A nanobody against a sponge fibronectin type-III domain

An arginine, long and positively charged, sits on a strand near the start of the target, a fibronectin type-III domain-containing protein from Geodia barretti. The sequence used here may be just one domain of that protein.

The target sequence is: MFVSGIVTNIRLSSCNVLLWDTPRDGGKCISEYKVRLYNGRTYGSSDQRSIVSVRGRNMTINWIPSTGTVSINVRAKNGVGLAKAWSSTFHLLSEALSCDITEGLAANSTL

The starting nanobody (VHH) is: DVQLVESGGGLVQPGGSLRLSCAASESISSDSQDAWYRQGPGEQRELVAVITSNGKPAYADSVKGRFTISRDNAKNMVYLLMSNLRPEDTAVYYCNRNGQDPWGQGTQVTVSS

The two are predicted to dock like this:
């Protein structure tokens, strides 16, 4: 039994949904994915609170840290533990999102 | 798996224009986007422009109003039309799908008098 593989092929759908391919599961079912979103090129330790857990291979983006370039990594978790590394960084420009997105700390918006 | 090959770079004077081309080995899926990135000397690679499979473009603030990204789905080509070029636009330009490895060799754009 091994940890799952590294997540690949992160992409944005037409309605602010983040998608990725399912990695190899390492002999145990993938229980969740960790998703981190941040501005800039390097994830800092102060951004640990921005990590979100999801069960499927997608996530709706309801908030972003700020306008501009948003950086995203995804990491799978199975019963053994977290994959050995985060995915390669996916970059998006906040203006490419097609649905309403609240800038800064999370605030609810109607789609 | 998808191969993206850049071309069209060169030496141009400030205020000039260039059109970069990117040949993709596969058609774009409905949940993907192609993008142009650039990397100046001693700098990290930065996102310049994106275009979704539906043709919606977006641009970094530094190039807004000067650069236009487009795609010809029939030919699997992505283009970056660069106008009113400045010395700060000097970089190696890369195209990529969804920001995924591997990356091409890029195409050099040099803006110099």
């Amino acid at each position: 039994m091994f940890v799952s593989g590294i997540v690949t092929n992160i992409r944005l759908s037409s309605c602010n949904v983040l998608l990725w391919d399912t990695p190899r599961d390492g002999g145990k079912c993938i229980s969740e994915y960790k998703v981190r979103l941040y501005n800039g090129r390097t994830y800092g330790s102060s951004d640990q609170r921005s990590i979100v857990s999801v069960r499927g291979r997608n996530m709706t983006i309801n908030w972003i840290p700020s306008t501009g370039t948003v950086s995203i990594n995804v990491r799978a978790k199975n019963g053994v533990g977290l994959a050995k590394a985060w995915s390669s960084t996916f970059h998006l420009l906040s203006e490419a999102l097609s649905c309403d997105i609240t800038e800064g700390l999370a605030a609810n918006s109607t789609l | 798996d998808v191969q993206l090959v850049e071309s069209g770079g060169g030496l141009v004077q400030p205020g000039g224009s260039l059109r970069l081309s990117c040949a993709a080995s596969e058609s774009i899926s409905s949940d993907s986007q192609d993008a142009w990135y650039r990397q100046g000397p001693g700098e990290q690679r930065e996102l310049v422009a994106v275009i979704t499979s539906n043709g919606k473009p977006a641009y970094a603030d530094s190039v807004k109003g000067r650069f236009t990204i487009s795609r010809d789905n029939a030919k699997n080509m992505v283009y970056l039309l660069m106008s009113n070029l400045r010395p700060e636009d000097t970089a190696v330009y890369y195209c990529n799908r969804n920001g995924q490895d591997p990356w091409g060799q890029g195409t050099q754009v040099t803006v110099s008098s």

Residues are numbered sequentially along each chain, not by an antibody scheme. All structures and binding effects here are model predictions, and experiments might show something different. Each round mutates the working design, the best so far, and is compared with it.

What does D31G/Y59I do to the starting nanobody? D31 is in CDR1 and Y59 in CDR2, and neither has known contacts because the starting design cannot be placed reliably on the target. The pair is disfavored by the calculation. The placement stays uncertain, so no contact explains the result.

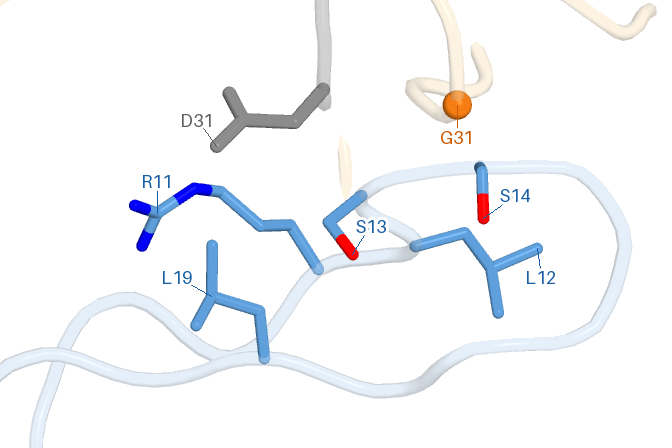
D31G near target R11, L12 and S13, with the old side chain gray, the new one orange and target residues blue, as in all the close-ups. The close-ups each come from a single predicted structure, whose polar contacts are dashed; some don't hold up in repeat predictions, and the text doesn't count them.

What happens when D101G removes an acid from CDR3? The aspartate has no identifiable partner on the target. Predicted binding is essentially unchanged, no clear binding mode emerges, and the starting sequence remains the working design.

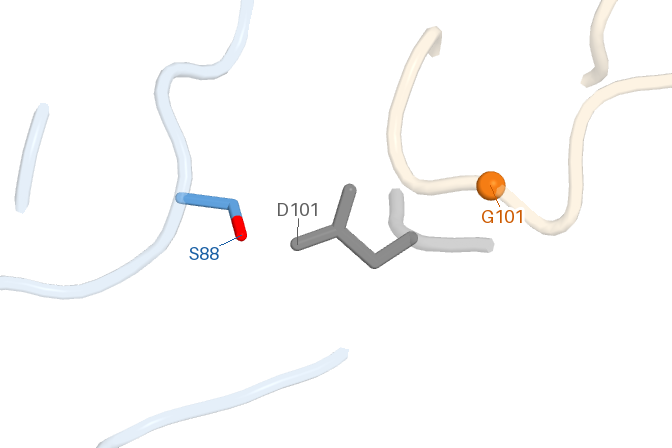
D101G, with target S88.

How does K56F/D101E fare? It swaps a CDR2 lysine for an aromatic ring and lengthens the CDR3 acid, neither of which has defined contacts. The predicted effect is negative. With the complex still unresolved, neither mutation can be singled out.

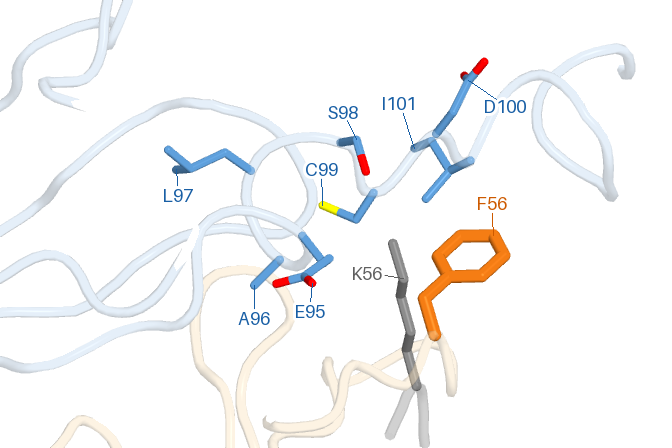
K56F, with target residues E95 through I101.

What about K56Q/N98A? The same unplaced lysine becomes a neutral amide, while N98 in CDR3, also without a known partner, shrinks to alanine. This combination is computed to be unfavorable, again with no dependable structure to say why.

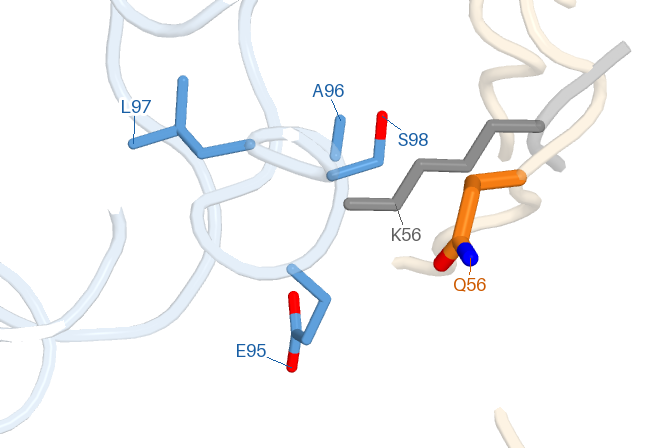
K56Q, with target E95, A96, L97 and S98.

How do the larger side chains of S32R/N98L compare? They put a positive charge in CDR1 and a hydrophobic group in CDR3, replacing small polar residues whose contacts are unknown. Predicted binding is reduced, and the nanobody still has no settled position.

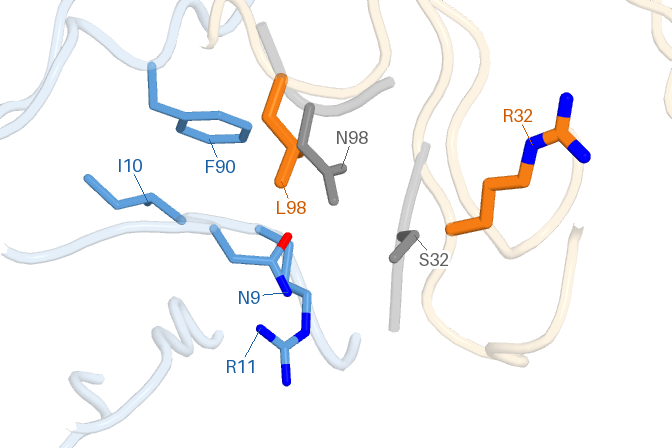
N98L and S32R, with target N9, I10, R11 and F90.

What follows from K56T/D101E? The longer CDR3 acid now comes with a short, polar threonine in CDR2, at positions that still lack assigned contacts. The calculation disfavors it, and the docking remains uncertain. All three replacements of K56 have lost ground, but each had a companion mutation, so the lysine's own contribution is unclear.

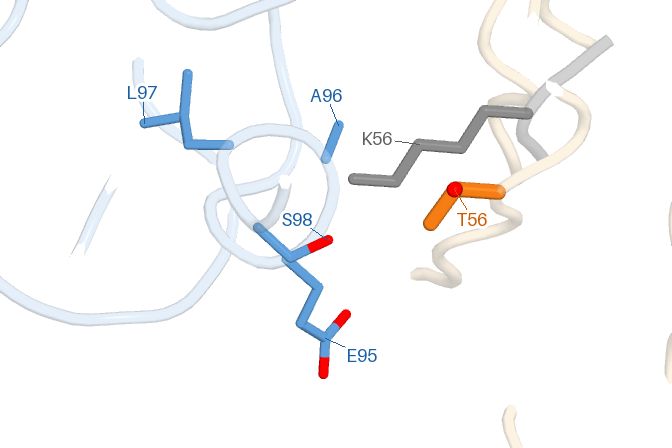
K56T, with target E95, A96, L97 and S98.

What does N98E do alone? It replaces the CDR3 amide, still without an established partner, with a longer, negatively charged side chain. The predicted effect is negative. This time the cost belongs to one mutation, although there is no trustworthy interface to explain it.

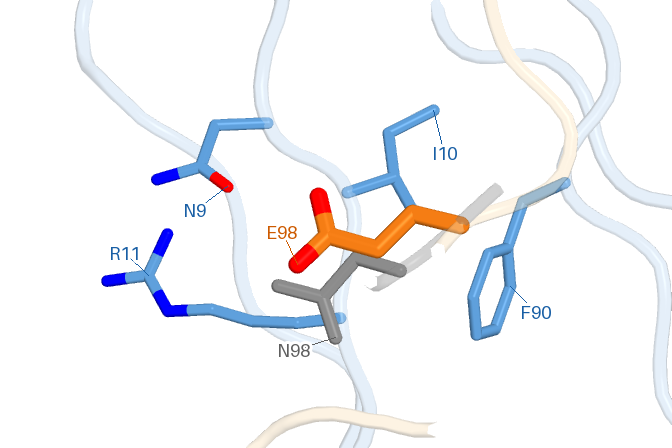
N98E, with target N9, I10, R11 and F90.

What comes of Q33V/S53G? A flexible polar residue in CDR1 becomes a compact hydrophobic one, and a CDR2 serine loses its side chain. Neither original has known contacts. The pair is favored by the calculation and becomes the working design. The nanobody now takes a definite position, with V33 nestled against target L12, F90 and L92, while G53 makes no consistent contact. Valine plausibly suits this nonpolar patch better than glutamine, but the glycine could also help by changing the loop's shape, and the two are not tested apart.

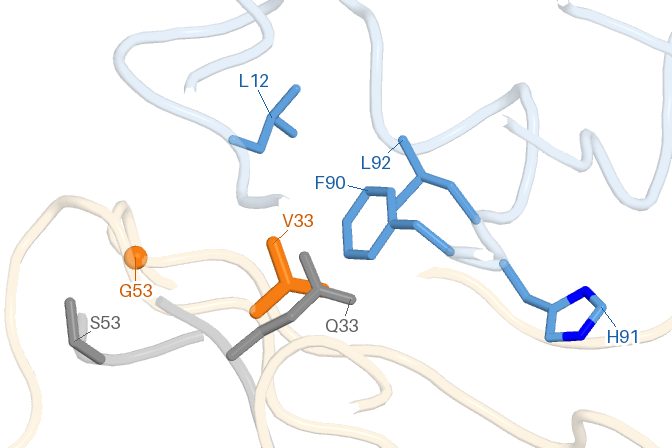
Q33V and S53G, with target L12, F90, H91 and L92.

How does adding two charges with S32D/N54R play out? In CDR1, S32 has no lasting contact with the target, and in CDR2, N54 only grazes target C15. Predicted binding is improved, and both mutations are carried forward. D32 brushes target R11, and R54 brushes target S14. An acid near that arginine may offer some electrostatic attraction, but such light contacts do not really explain the gain or show which mutation supplies it.

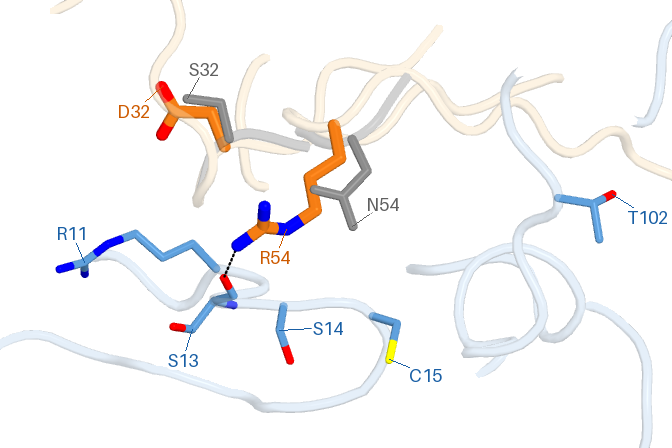
N54R and S32D, with target R11, S13, S14 and C15.

What is the effect of Y59L? This CDR2 tyrosine makes only glancing contact with target L93 and E95. Predicted binding is about the same, so the working design keeps tyrosine. Leucine skims the same two residues, suggesting that the ring adds little at this edge of the interface.

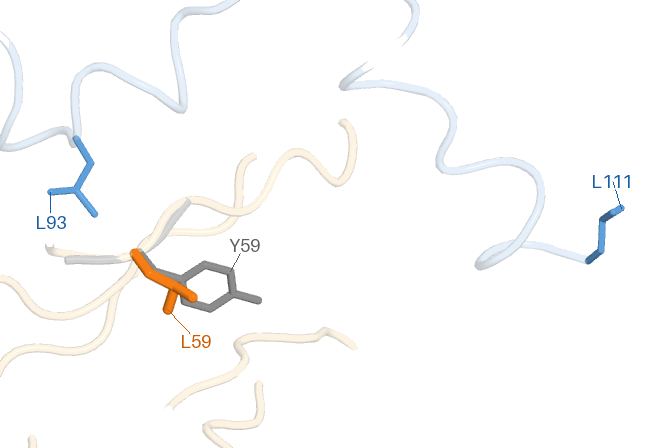
Y59L, with target L93 and L111.

What happens when V33T swaps a methyl group for a hydroxyl? The CDR1 valine rests against target L12, F90 and L92. The mutation is computed to be unfavorable and is dropped. Threonine lies against target R11 and F90 and hydrogen-bonds to the L12 backbone, but gives up the packing with both leucines.

The neighbors shift too. Binder T52 gains contact with target L12, and binder N98 replaces Q100 as the hydrogen-bond partner of target N9. Binder D31 loses its backbone hydrogen bond with L12, and K56 leaves target A96. The new polar bonds apparently do not repay the lost hydrophobic fit and backbone pairing.

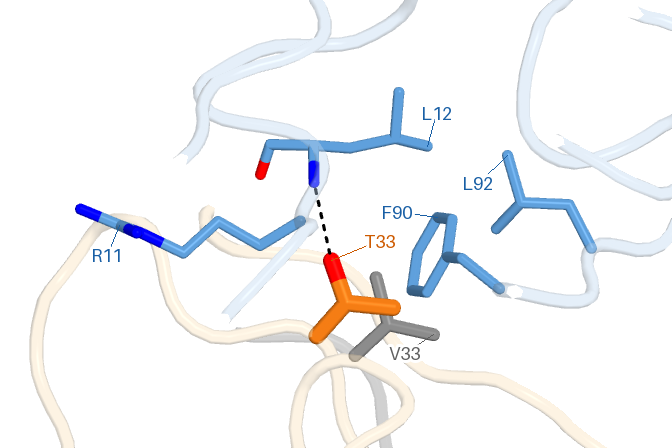
V33T, with target R11, L12, F90 and L92.

And what of V33L/Q100N? It enlarges the valine in that same patch and shortens a CDR3 glutamine that both leans on and hydrogen-bonds to target N9. Predicted binding is effectively unchanged, and the working design stays as it is. L33 keeps target F90 and L92 but not L12, N100 keeps only the hydrogen bond, and binder K56 gains contact with target S98. Position 33 seems to tolerate another aliphatic residue, though the two mutations could offset each other.

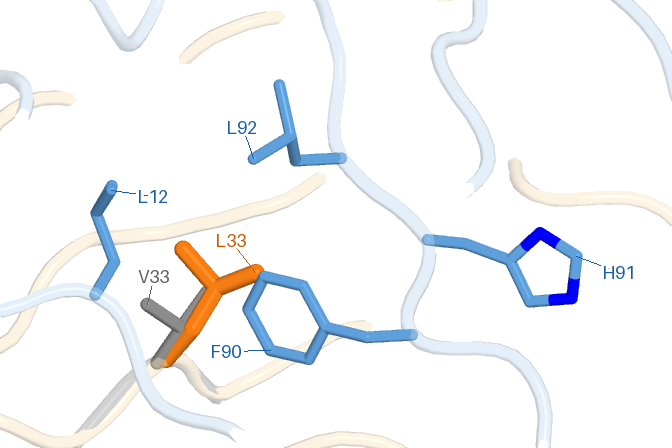
V33L, with target L12, F90, H91 and L92.

What does a small side chain do in G99S? The CDR3 glycine makes only faint contact with target T89 and F90. The predicted effect is positive, and serine joins the working design. S99 sits against F90 and hydrogen-bonds to the backbone of target H91. It probably helps by filling a small gap while satisfying a polar group on the strand, and it may also make the loop less floppy.

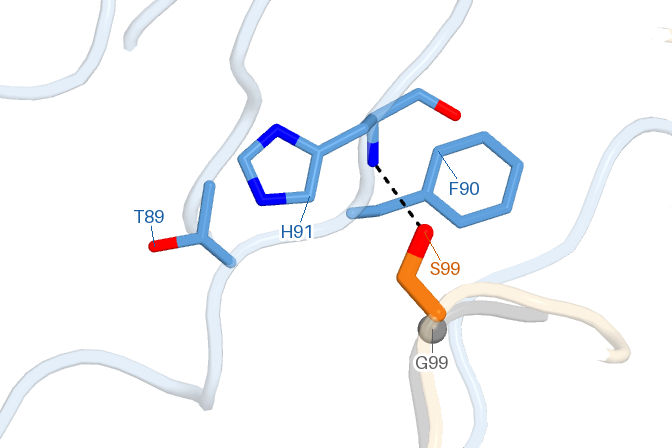
G99S, with target T89, F90 and H91.

How does A58K/S99G compare? A58 in CDR2 fits against target L93, E95 and A96, while S99 holds its contacts with F90 and the H91 backbone. The pair is strongly disfavored by the calculation and is discarded. The nanobody can no longer be placed reliably. Because the otherwise identical design with A58 and G99 had a defined interface, that loss points to the lysine. It is probably too bulky for the space, despite the opposite charge of nearby E95.

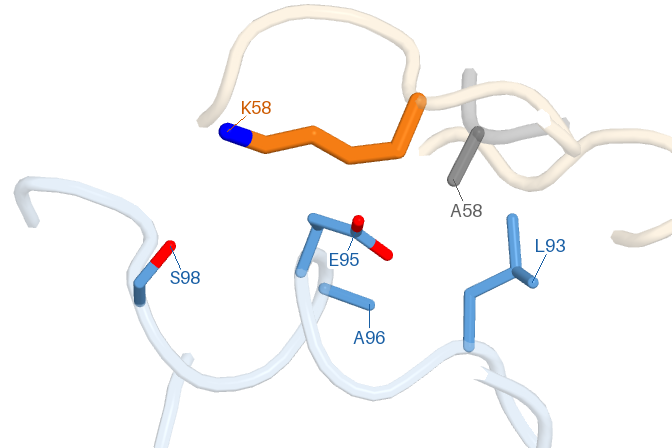
A58K, with target L93, E95, A96 and S98.

What results from D31L/N98S? In CDR1, D31 lies against target R11 and S13, forms a salt bridge with R11, hydrogen-bonds to S13 and pairs backbone to backbone with L12. In CDR3, N98 rests against target R11 and F90. Predicted binding is greatly reduced, so neither mutation is kept. No credible binding mode remains. Leucine cannot make the salt bridge or a side-chain hydrogen bond, and serine offers less surface than asparagine, so either change or both may be responsible.

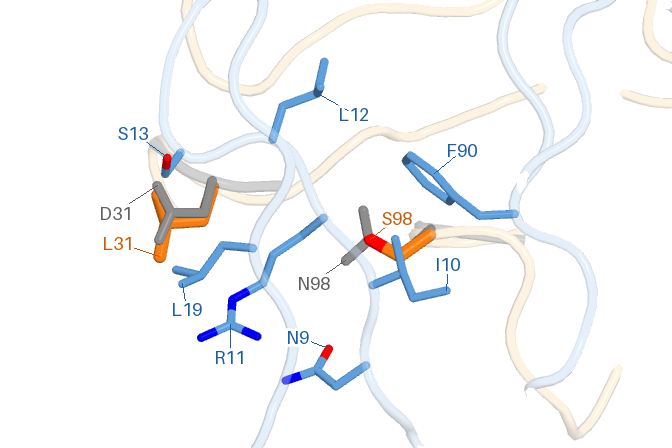
D31L and N98S, with target N9, R11, L12, S13 and F90.

What does N98H do by itself? It puts a ring where the asparagine meets target R11 and F90. The mutation is computed to be unfavorable, and asparagine stays. Histidine contacts target I10 and R11 and hydrogen-bonds to N9, whose backbone also gains a bond from binder Q100. However, position 98 leaves F90, binder D31 loses its bond to target S13, and V33 loses target L92. The ring seems to nudge the nanobody away from more useful contacts.

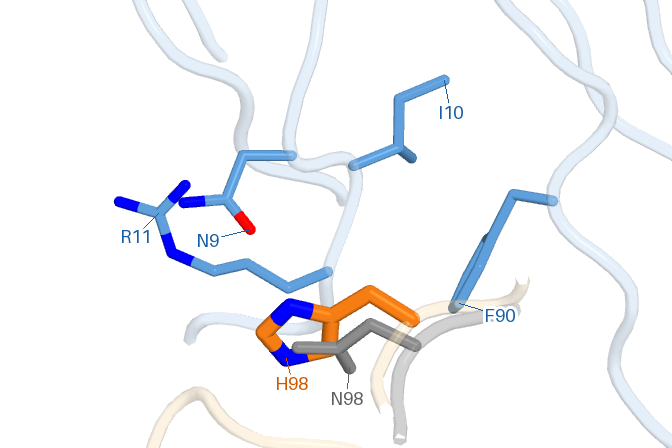
N98H, with target N9, I10, R11 and F90.

The best design overall is the one reached with G99S, carrying S32D/Q33V/S53G/N54R/G99S. Its predicted binding is much improved over the start, and its interface is modelled with confidence.

Its sequence is: DVQLVESGGGLVQPGGSLRLSCAASESISSDDVDAWYRQGPGEQRELVAVITGRGKPAYADSVKGRFTISRDNAKNMVYLLMSNLRPEDTAVYYCNRNSQDPWGQGTQVTVSS

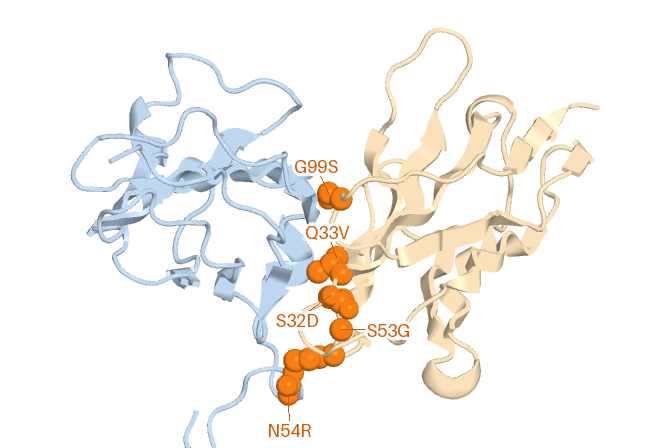
The whole final complex, with the target pale blue, the binder pale orange and the side chains that differ from the start as orange spheres.

What, then, does this target want from a binder? The predictions favor an aliphatic residue at binder position 33 against the target's L12, F90 and L92 patch, and a serine at 99 that reaches F90 and the H91 backbone. They support keeping aspartate at 31 for target R11 and S13, asparagine at 98 beside R11 and F90, and a small residue at 58 against L93, E95 and A96. Binder D32, G53 and R54 come from favorable pairs, with their individual value unknown.

Other modelled contacts are not tested on their own. Binder Y37, L47 and V50 together cover target H91 through L93, and K56 reaches target A96, S98 and E103. From the framework, Q44 and the R45 backbone hydrogen-bond to target R41, and K64 forms a salt bridge with target E95. The predictions argue against threonine at 33, a long side chain at 58, histidine or glutamate at 98, and replacing D31 and N98 together.